We begin with a helical minibinder of 69 residues, in which a short loop joins the first helix to the second. Its target is a probable transaldolase from Leptospira borgpetersenii serovar Hardjo-bovis, and at the outset it has no reliably predicted position on that protein. Every structure and binding outcome here comes from computer prediction, not from measurement.

Here is the target: MELYLDTANIDEIKEIASYGLVDGVTTNPSIIAKSGRNFREVIKEICSIVSGPVSAEVLSTKFDGMMKEALELVEIAENVVIKVPLIPEGLKTVVELTKRNIPTNVTLCFSSSQALLAAKAGATYISPFIGRVDDTSWDGMELISEIREIYDNYGYDTRILAASIRGPMHLKESALRGADCATMPHSAFLQLFKHPLTDIGLEKFLEDSKKLKW

And here is the starting binder: DEMAGLSPAARRLIFRVRRMLDEAERYAARGRGRAARIRRRKIERLFAEQAESHSPRARRVLRELVERR

## Candidate 1: R11D

We first make R11D in the binder's first helix, and the prediction marks it as affinity-reducing. A long, positive side chain becomes a short, negative one. Neither version docks convincingly, so contacts cannot tell us why, and we keep R11.

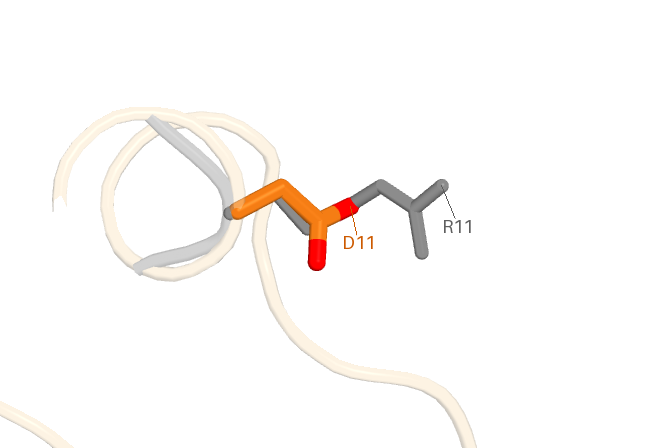
R11D with the old binder laid onto the new pose, old side chain gray and new one orange; target residues, blue in these close-ups, are too distant to be drawn. Throughout, dashed lines are the polar contacts of just the one model drawn; only those that persist from model to model count as bonds in the text.

## Candidate 2: K42R

In terms of predicted binding, K42R is neither a gain nor a loss against the starting design. This replacement in the second helix preserves the positive charge, and the binder's placement remains uncertain. K42 stays.

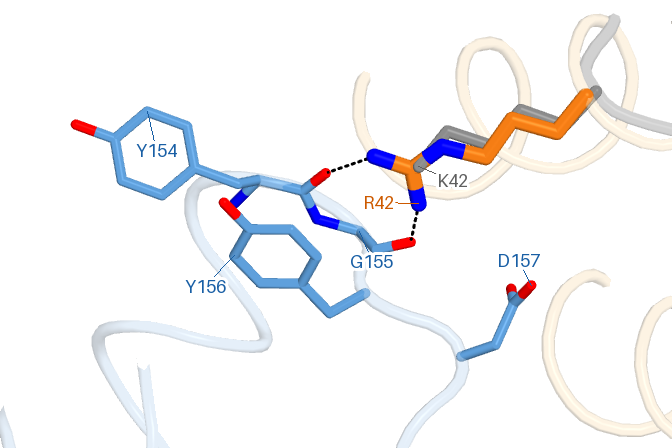
K42R with target residues Y154, G155, Y156 and D157.

## Candidate 3: E23T and Y27L

Relative to the starting design, E23T with Y27L seems, in the prediction, to favor complex formation. For the first time we have a credible pose. On the first helix, T23 rests against the target's D157 and hydrogen bonds to it, while L27 lies against the target's D152 and G155.

A glutamate at 23 would plausibly be repelled by D157, whereas threonine offers it a hydroxyl. Leucine may also fit more easily than a tyrosine ring. We cannot divide the credit, and both replacements go forward.

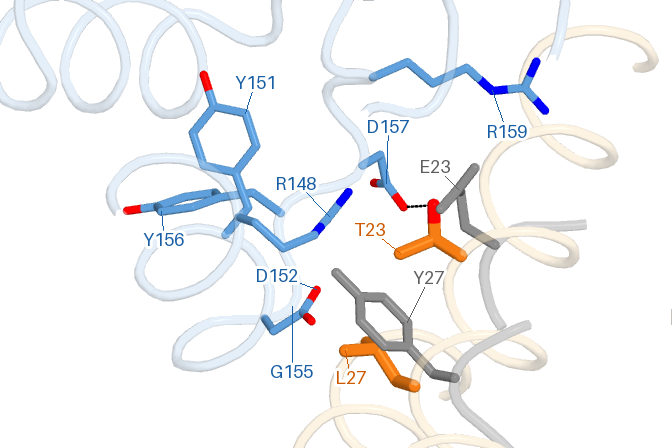
E23T and Y27L with nearby target residues, including D152, G155 and D157.

## Candidate 4: R41D

Next comes R41D, which is predicted to be affinity-neutral. This second-helix position makes no lasting contact with the target as either arginine or aspartate, which probably explains why it tolerates a charge reversal. We leave R41 in place.

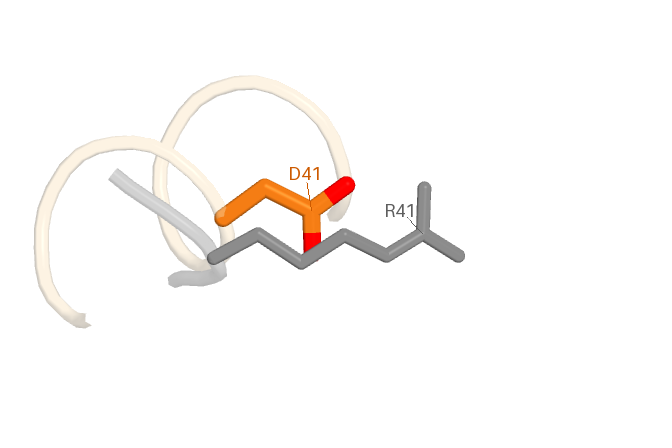
R41D, with no target residue near enough to be drawn.

## Candidate 5: Q50F

For modelled binding, Q50F is a step backward from the best design so far. Q50, on the second helix, hydrogen bonds to the target's N101. Phenylalanine has a bulky ring and no polar group to take over that bond, and with it the pose becomes uncertain. This spot appears to want a polar partner, so Q50 stays.

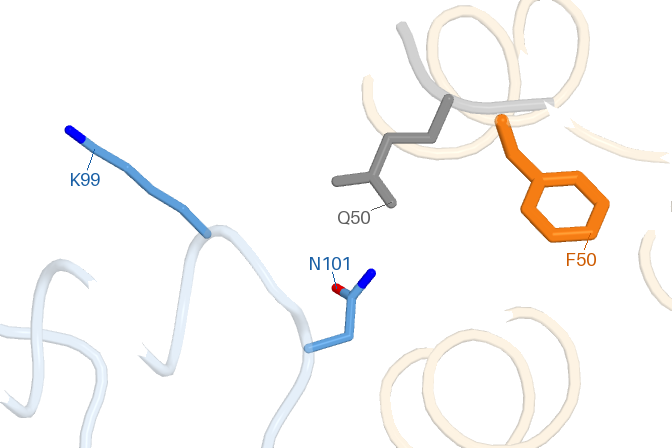
Q50F laid onto the earlier design's pose, with target residues K99 and N101.

## Candidate 6: R16Y

R16Y is predicted to disfavor complex formation strongly, compared with the best design so far. R16 reaches from the first helix to lie against the target's N101, hydrogen bonding both to it and to the backbone of the target's T98. With tyrosine, the binder has no dependable placement. A stiff ring with one hydroxyl probably cannot match the reach and multiple hydrogen bond donors of arginine. We keep R16.

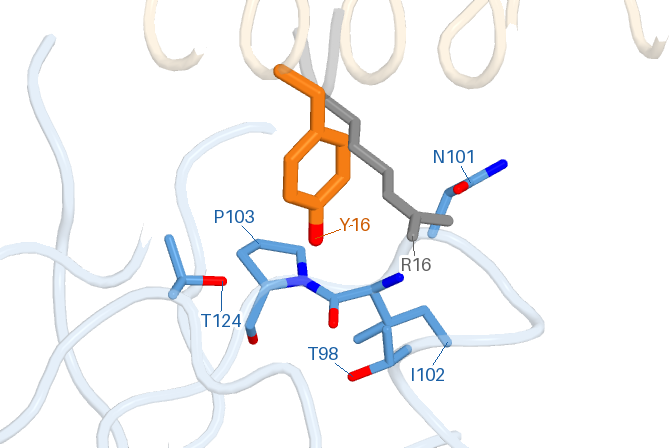
R16Y with nearby target residues, including T98 and N101.

## Candidate 7: R11S and A35D

Taken together, R11S and A35D come out as affinity-neutral in the prediction. R11 forms a salt bridge with the target's E78, which serine only grazes. A35, on the second helix, brushes the target's D152, N153 and G155, while aspartate holds no lasting contact there.

Other contacts shift too. The binder's P8 meets the target's E78, and its R12 and F15 meet the target's P103. Meanwhile, the binder's R16, T23 and L27 stop pressing against the target's N101, D157 and D152, respectively. The gains may offset the losses, and neither replacement is kept.

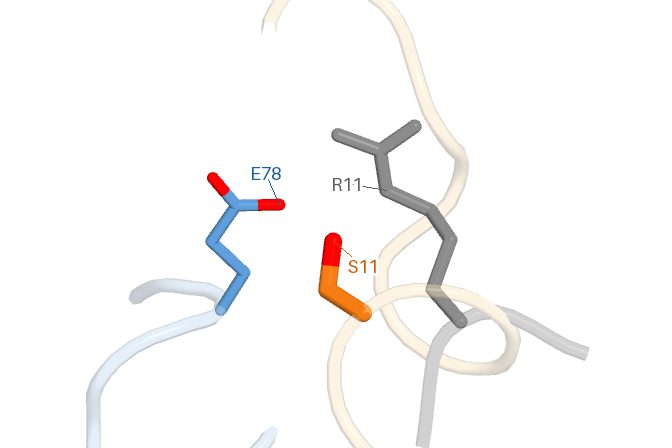
R11S with target residue E78.

## Candidate 8: E25D

With E25D, computed binding neither gains nor loses ground against the best design so far. The first-helix side chain gets shorter, keeps its charge, and has no persistent target contact in either form. The binder's R32 newly settles against the target's D152, without a clear benefit. E25 remains.

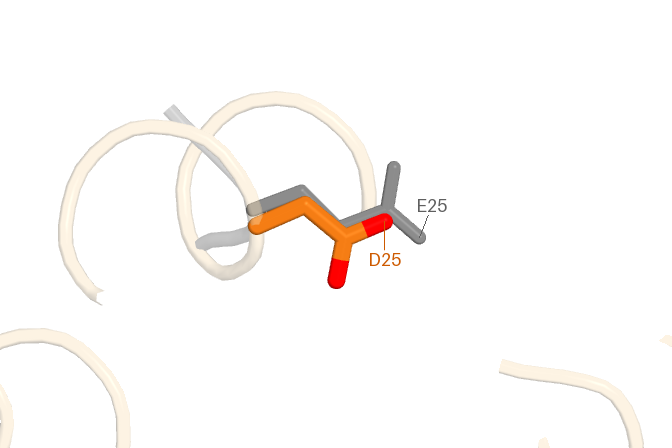
E25D, with no target residue close enough to appear.

## Candidate 9: A35I

Relative to the best design so far, A35I seems to work heavily against modelled complex formation. Alanine just skims the target's D152, N153 and G155, and with isoleucine the pose is no longer reliable. There may be too little room for a branched, greasy side chain against this polar patch. The smaller, polar aspartate was tolerated here, although only alongside R11S. We stay with alanine.

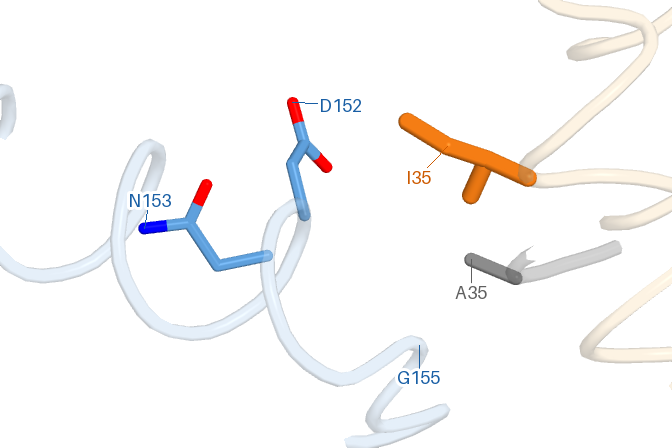
A35I with target residues D152, N153 and G155.

## Candidate 10: R11E and R32P

The pair R11E and R32P is predicted to be affinity-reducing, and the binder loses its well-defined placement. R11E puts a negative charge where arginine paired with the target's E78. R32P removes a loop arginine that forms a salt bridge with the target's E149 and a hydrogen bond with its N153, and proline also constrains the backbone. Either replacement could be responsible, and we drop both.

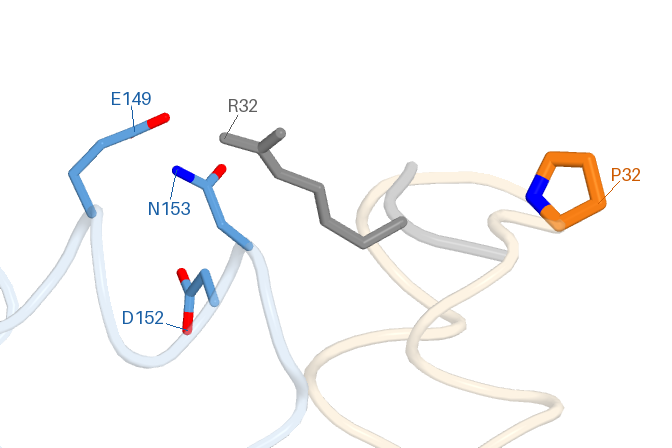
R32P laid onto the earlier design's pose, with target residues E149, D152 and N153.

## Candidate 11: R12Q

In terms of expected binding, R12Q is a large step backward from the best design so far. R12, on the first helix, lies along the target's N101 and I102, and the glutamine version finds no convincing pose. Arginine's length or charge may matter, though these contacts alone hardly explain so large a loss. R12 stays.

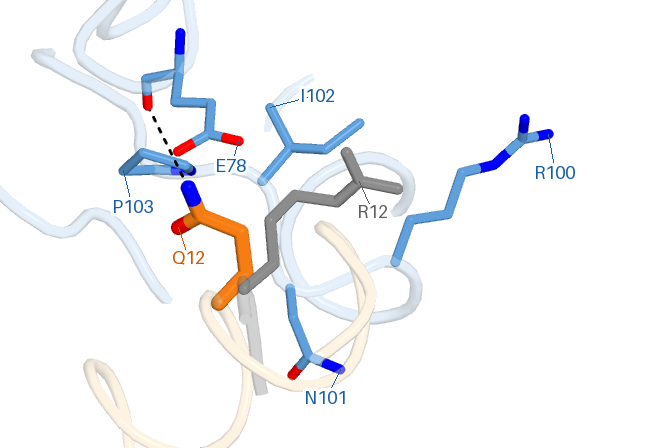
R12Q with nearby target residues, including N101 and I102.

## Candidate 12: I38L

I38L seems to favor predicted complex formation over the best design so far. Neither residue is in sustained contact with the target, so the contacts offer no explanation. Leucine generally suits a helix better than isoleucine does, and it may steady the second helix. We carry L38 forward.

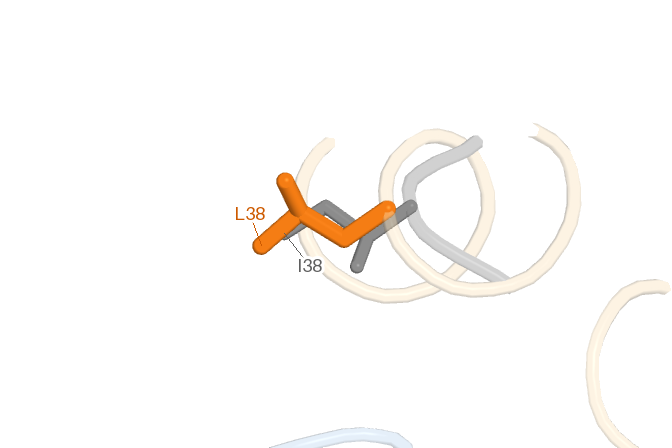
I38L, with no target residue within drawing range.

## Candidate 13: R39A

The prediction marks R39A as strongly affinity-enhancing. R39 looks useful: it hydrogen bonds to the backbone of the target's G155 and lies against the target's Y156 and D157. Alanine makes only light contact with G155.

But look at its neighbors on the second helix. L38 now rests on the target's Y154, and K42 hydrogen bonds to the backbone of the target's Y154 and G155. An unfavorable approach between the binder's R30 and the target's R148, both positive, also disappears. The likely reading is that removing a long side chain lets the helix seat better. A39 joins the design.

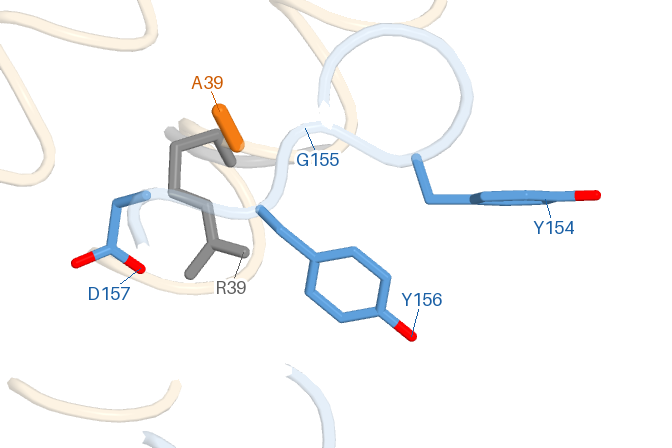
R39A with target residues Y154, G155, Y156 and D157.

## Candidate 14: L27I and L38V

For predicted binding, L27I with L38V is a step down from the best design so far. I27 keeps leucine's contact with the target's D152 and adds its G155, but V38 only grazes the target's Y154, where leucine sat firmly. The binder's Q50 also loses a hydrogen bond to the backbone of the target's K99.

New salt bridges, from the binder's R19 and R30 to the target's D157 and D152 respectively, do not compensate. Both new residues branch close to the backbone, which helices tend to dislike, and valine has less reach. We cannot assign the loss to either alone, and both leucines stay.

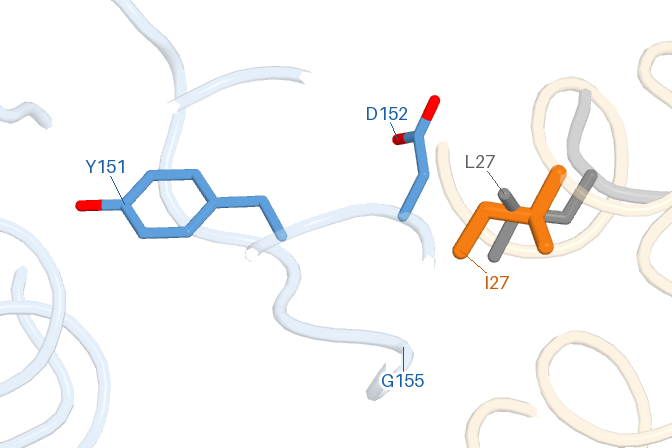
L27I with target residues Y151, D152 and G155.

## Candidate 15: A35G

Compared with the best design so far, A35G appears to favor complex formation in the model. Glycine keeps alanine's light contact with the target's D152, N153 and G155 and also brushes its Y154. The binder's K42 gains contact with the target's Y156 but gives up its hydrogen bond to G155, and the binder's R32 no longer lies snugly against D152. Removing the methyl group may let the helix nestle closer, which fits the poor result with isoleucine. We keep G35.

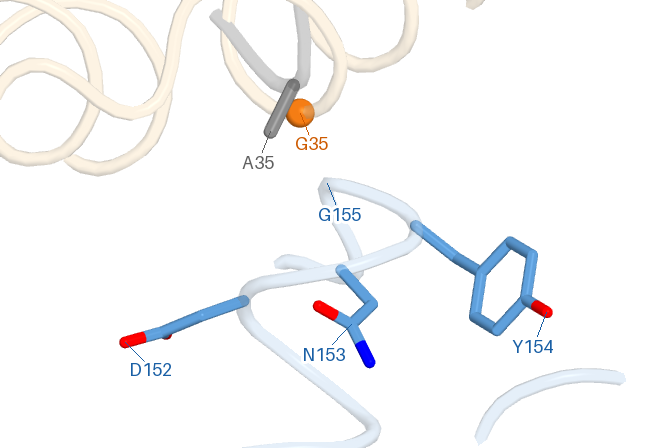
A35G with target residues D152, N153, Y154 and G155.

## What the target wants

The best design overall carries E23T, Y27L, A35G, I38L and R39A. It has a confidently modelled interface and is predicted to bind far better than the start.

Here is its sequence: DEMAGLSPAARRLIFRVRRMLDTAERLAARGRGRGARLARRKIERLFAEQAESHSPRARRVLRELVERR

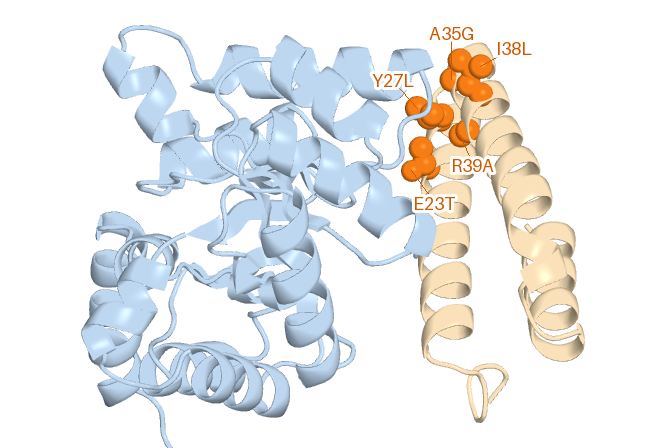
The final complex, with the target pale blue, the binder pale orange, and side chains that differ from the start as orange spheres.

Around the target's N101, the predictions favor long, polar side chains. The binder's R12 lies along N101 and I102, R16 hydrogen bonds to N101 and the T98 backbone, and Q50 hydrogen bonds to N101 and the K99 backbone. The binder's L13 also rests on N101. Nearby, its R11 pairs with the target's E78, though that salt bridge may be dispensable.

Along the target's stretch from E149 to D157, the predictions favor positive charges near the acids and compact residues at close quarters. The binder's R32 pairs with E149 and D152, and its R26 with D152, despite lying near the target's R148. Binder residues M20 and T23 cover D157, and L27 covers D152. On the second helix, the preference is for glycine at 35 and alanine at 39, with L38 against the target's Y154 and K42 bonding to its backbone.

The predictions argue against aromatic rings at binder positions 16 and 50, glutamine at 12, isoleucine at 35, arginine at 39 and, less certainly, acids at 11 and 23. Positions 25 and 41 appear to matter little. Above all, they favor keeping the polar anchors around the target's N101 while leaving the second helix room to lie against its Y154 and G155.